# Mutating a nanobody against a Thalassomonas DUF3630 family protein

The nanobody covers one face of a helix in the target, a DUF3630 family protein from Thalassomonas, along with the N-terminal loop and a bit of nearby strand. This surface mixes acidic side chains with hydrophobic patches.

Target sequence: MSQTSPYLPAKLAFPRQQMITLVFNQYWDQEDIEELSGLIFSVLGQASPKNTVTGADREDIHFYWRDRVYMLYFETNSQSCWIEAEMPENTALLAEMFALLAPALS

Starting nanobody (VHH): QVQLVESGGGLVQPGGRLRLSCAASGFIFSFSKMQWYRQSPGTERELVAAIRTYSGKIDYGDSVKGRFTISRDNAKTTVYLEMNSLKPEDTATYYCSASFLKVSYWGRGTQVTVSS

Numbering is sequential along each chain and follows no antibody scheme. All structures and outcomes here come from computation, not experiment. Each mutant is built on and compared with the template, meaning the best design so far.

## 1. Y54R

Binder Y54, in CDR2, rests against target E34 and P49. The Y54R variant shows greatly reduced predicted binding, and the model cannot place it reliably. Arginine looks attractive beside a glutamate, but it probably makes a poor substitute for a ring lying against proline.

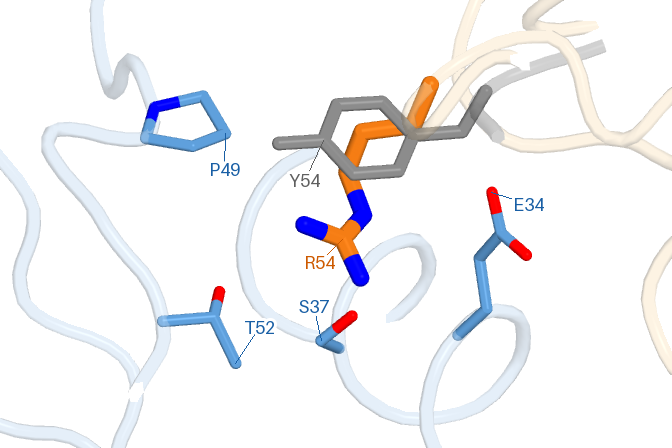
Y54R with target E34, S37, P49 and T52, showing the old side chain in gray, the new one in orange and target residues in blue. The close-ups each come from a single predicted structure, whose polar contacts are dashed; a bond that most other predictions lack is treated as absent in the text.

## 2. K57S

Binder K57, also in CDR2, has no consistent contact with the target. The computed verdict on K57S is strongly detrimental. No trustworthy pose emerges, and the contacts do not explain why.

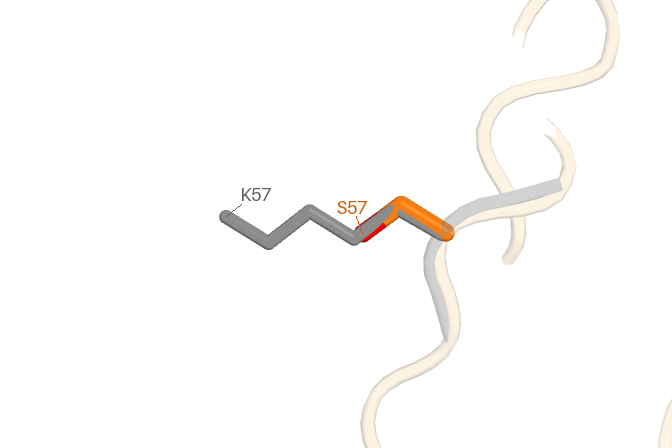
K57S laid onto the template's pose, with no target residue close enough to draw.

## 3. Y54N

This mutation puts a small amide in place of the binder ring that meets target E34 and P49. Relative to the template, Y54N is predicted to bind far worse. Its placement is uncertain, but asparagine is probably too short and polar to cover the same surface.

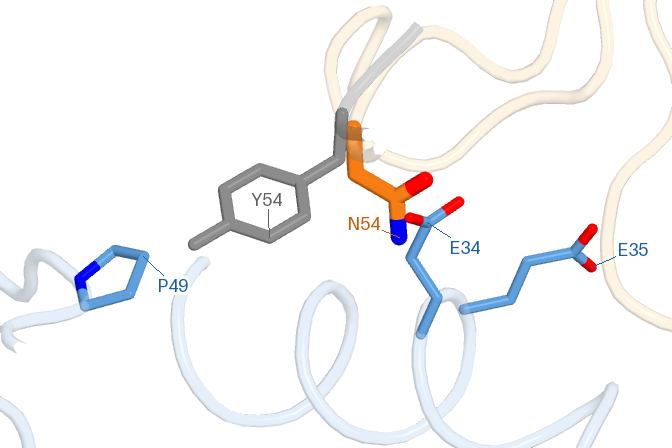
Y54N laid onto the template's pose, with target E34, E35 and P49.

## 4. F31Y

Binder F31, in CDR1, lies against target E34, G38, F41 and P49. As a result of F31Y, predicted affinity increases, and this mutant becomes the template.

The tyrosine keeps target E34, G38 and F41 but gives up P49. Glycine leaves room on a helix for a flat ring, which both residues supply. The hydroxyl may suit the partly polar surroundings, although no new hydrogen bond appears to explain the gain.

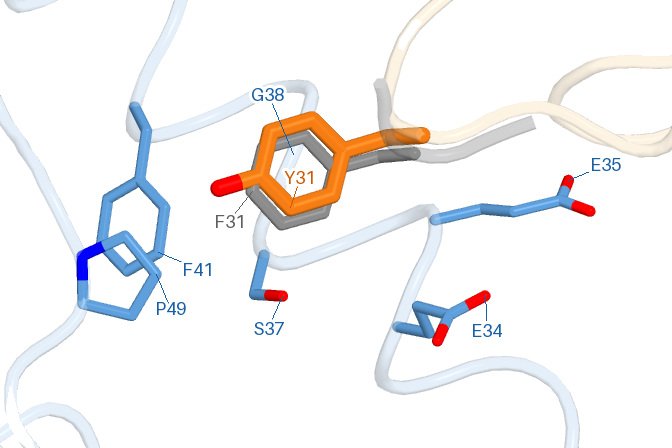
F31Y with target E34, E35, S37, G38, F41 and P49.

## 5. Y54R on the F31Y template

Binder Y54 still touches target E34 and P49 in this background. After Y54R, modelled affinity is lower, so the tyrosine stays. The arginine leans on target E34 without forming a salt bridge and loses P49, which supports the idea that the ring-to-proline contact matters.

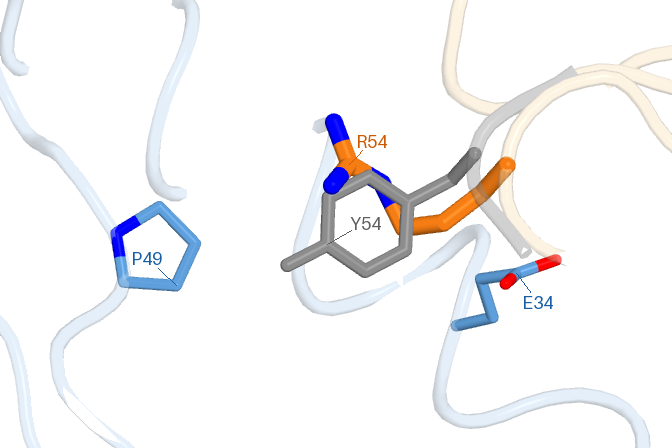
Y54R with target E34 and P49.

## 6. Y31H

Binder Y31 covers target E34, G38 and F41. With Y31H, the expected affinity falls sharply. The complex has no well-defined pose. Histidine is aromatic, but its smaller, more polar ring probably covers this patch less well than phenylalanine or tyrosine.

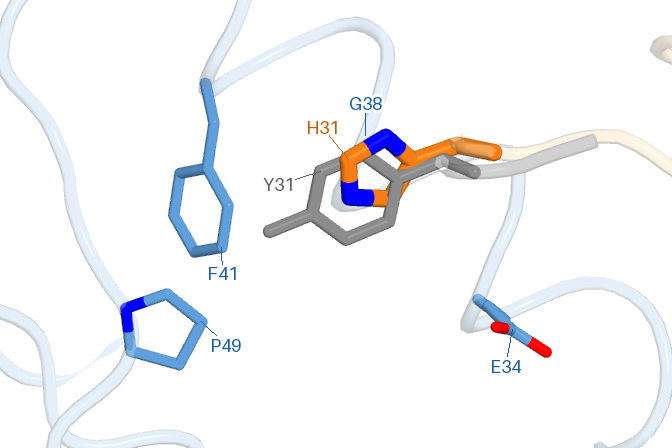
Y31H with target E34, G38, F41 and P49.

## 7. Y31R

Here a long, positive side chain replaces the binder tyrosine over target E34, G38 and F41. The Y31R variant shows much weaker predicted binding.

Arginine keeps those contacts and adds hydrogen bonds to target S37 and the backbone of E34, while binder F100 loses target L39. The new bonds apparently cannot pay for the missing ring and the disturbed packing elsewhere.

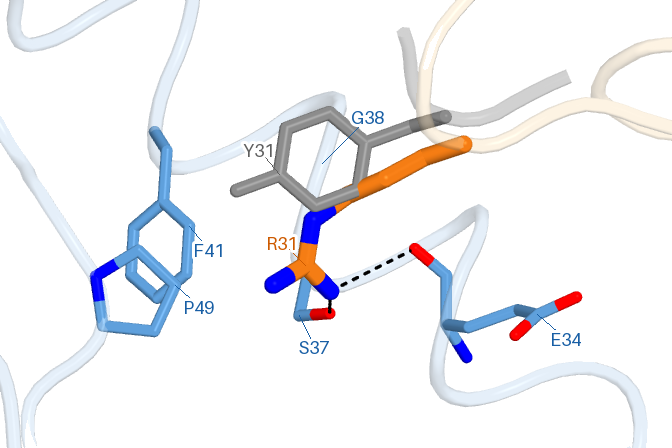
Y31R with target E34, S37, G38, F41 and P49.

## 8. F100D

Binder F100, in CDR3, sits against target E35 and L39. F100D comes out as highly detrimental in the prediction, with no dependable pose. The likely cost is twofold: the target leucine loses its hydrophobic partner, and a negative charge arrives beside the glutamate.

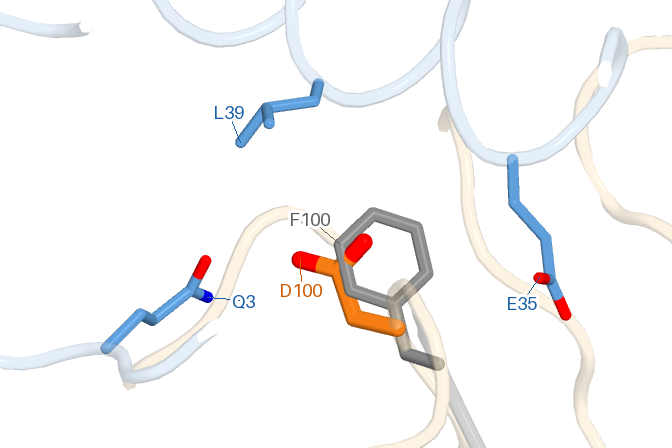
F100D with target Q3, E35 and L39.

## 9. S104P

Binder S104, in CDR3, only grazes target Q3. Compared with the template, S104P is expected to bind much worse.

The proline makes no lasting contact itself. Meanwhile, binder L101 loses its backbone hydrogen bond to target S5 and its packing against Y7 and L39. Proline restricts the backbone, so it probably bends the loop out of its binding shape.

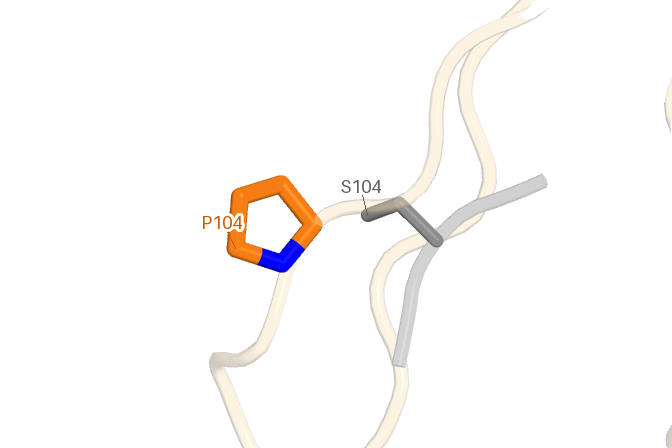
S104P, with no target residue near enough to draw.

## 10. Y105R

Binder Y105, next along CDR3, also just brushes target Q3. As a result of Y105R, computed affinity decreases steeply, and the binding geometry becomes uncertain. So light a contact does not account for this, though the tyrosine may help support the loop.

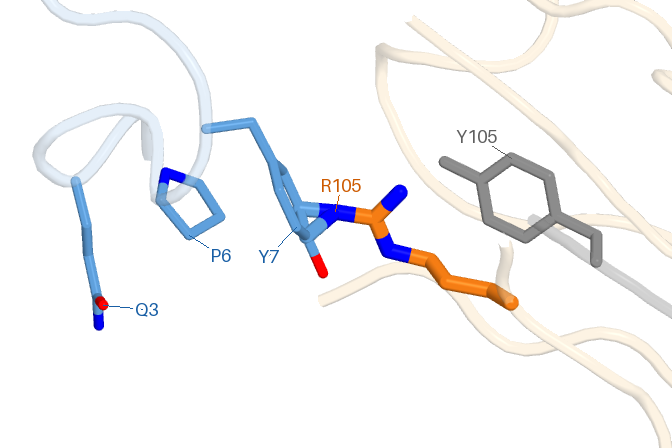
Y105R with target Q3, P6 and Y7.

## 11. I28S

Binder I28, in CDR1, contacts target S42 in the current template. After I28S, predicted affinity is far lower. Serine loses that contact and only skims target G38, suggesting that this spot needs more nonpolar surface.

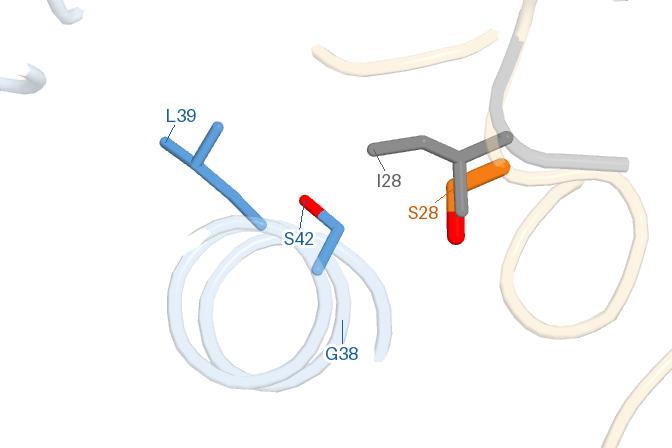
I28S with target G38, L39 and S42.

## 12. I28P

The same binder isoleucine, resting on target S42, now becomes proline. With I28P, modelled affinity rises, and the template now carries I28P/F31Y.

Proline keeps the contact with target S42, although binder Y31 no longer packs against target E34. Unlike serine, proline offers a nonpolar ring, and it may also hold CDR1 in a useful shape. The contacts alone do not explain the gain.

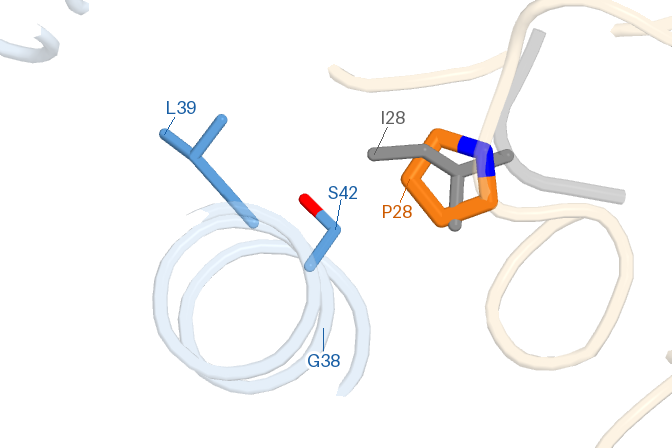
I28P with target G38, L39 and S42.

## 13. R52M

Binder R52, in CDR2, forms salt bridges with target E34 and E35. The R52M variant shows severely reduced binding in the model and cannot be positioned with confidence. Methionine retains much of the length but none of the charge, which points to the salt bridges as the important feature.

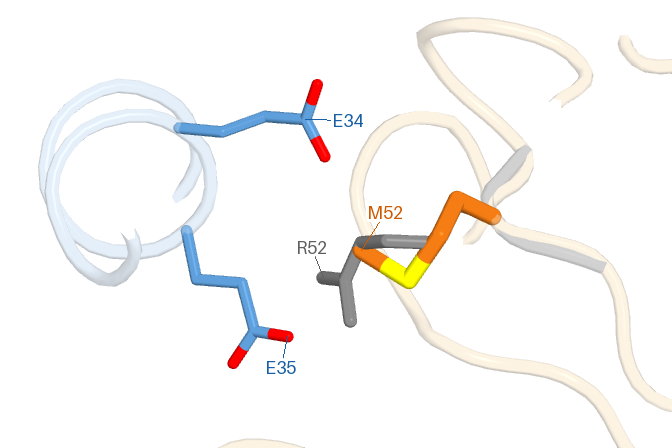
R52M laid onto the template's pose, with target E34 and E35.

## 14. Y31D

Binder Y31 now lies on target G38 and F41. The predicted verdict on Y31D is strongly detrimental, and no reliable pose is found. Aspartate removes the ring and probably repels the nearby target glutamates.

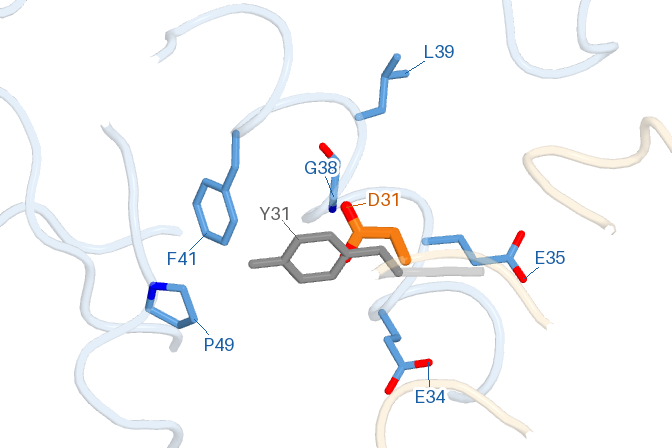
Y31D laid onto the template's pose, with target E34, E35, G38, L39, F41 and P49.

## 15. L101F

Binder L101, in CDR3, nestles among target Y7, E35, L36 and L39, with backbone hydrogen bonds to S5 and E35. Relative to the template, L101F is predicted to bind far worse. Its pose is unresolved, but a larger, rigid ring plausibly does not fit between the target's helix and N-terminal loop.

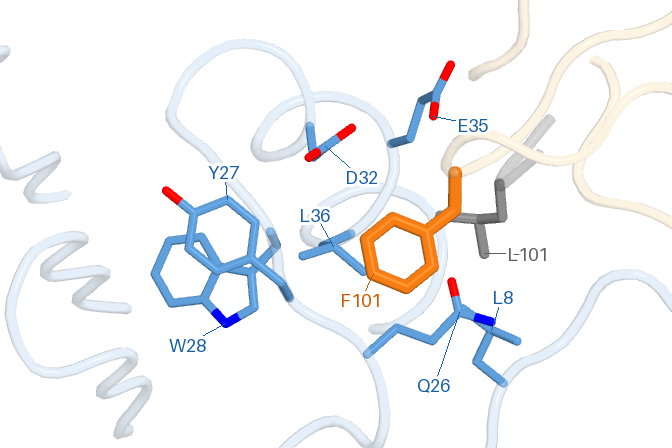
L101F with target L8, Q26, Y27, W28, D32, E35 and L36.

## 16. R52Q

This mutation swaps the binder arginine that pairs with target E34 and E35 for a neutral amide. As a result of R52Q, expected affinity decreases greatly, leaving no convincing pose. Taken with R52M, this suggests that neither length nor hydrogen bonding replaces the positive charge.

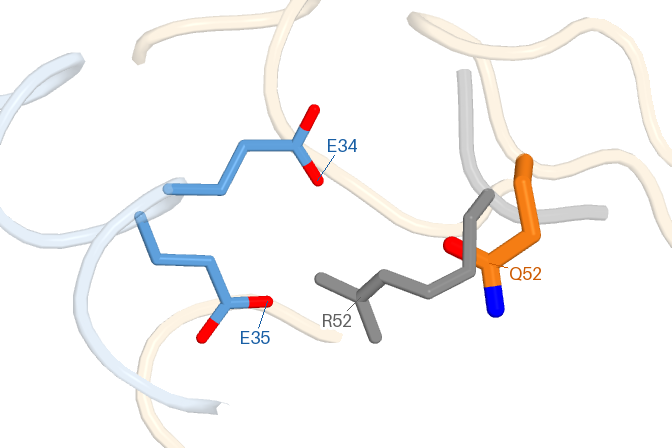
R52Q laid onto the template's pose, with target E34 and E35.

## What this target wants

The best design is I28P/F31Y. It is predicted to bind far better than the starting nanobody, with moderate confidence in the modelled interface.

Final sequence: QVQLVESGGGLVQPGGRLRLSCAASGFPFSYSKMQWYRQSPGTERELVAAIRTYSGKIDYGDSVKGRFTISRDNAKTTVYLEMNSLKPEDTATYYCSASFLKVSYWGRGTQVTVSS

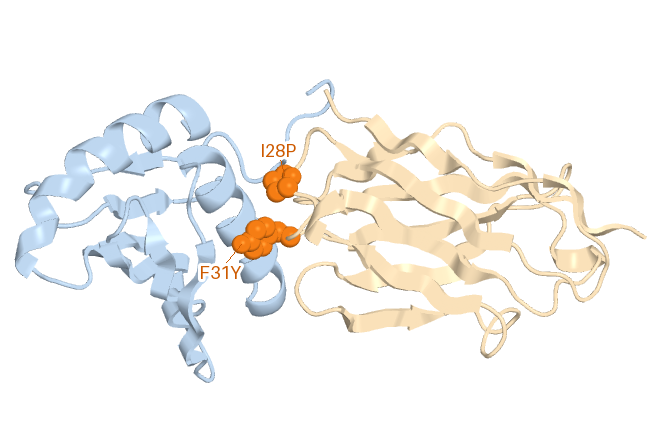
The final complex, with the target in pale blue, the binder in pale orange and the I28P/F31Y side chains as orange spheres.

In the binder's CDR1, the predictions favor proline at 28 against target S42, and a six-membered aromatic ring at 31, preferably tyrosine, over target G38 and F41. In CDR2, they favor a positive arginine at 52 for target E34 and E35, and tyrosine at 54 against target P49.

In CDR3, they favor hydrophobic F100 on target L39, and a leucine-sized side chain at 101 between the target's helix and loop. Binder K102 forms a salt bridge with target D32 and touches P6 and Y7, while binder V103 meets target Q3 and S5. Neither is mutated here, so their preferences remain open.

The predictions argue against acidic residues at binder positions 31 and 100, neutral ones at 52, extra bulk at 101 and proline at 104. They also disfavor trading the binder's tyrosines for arginine, even though the target surface is acidic. Binder K57 and Y105 are best kept, however little of the target they touch.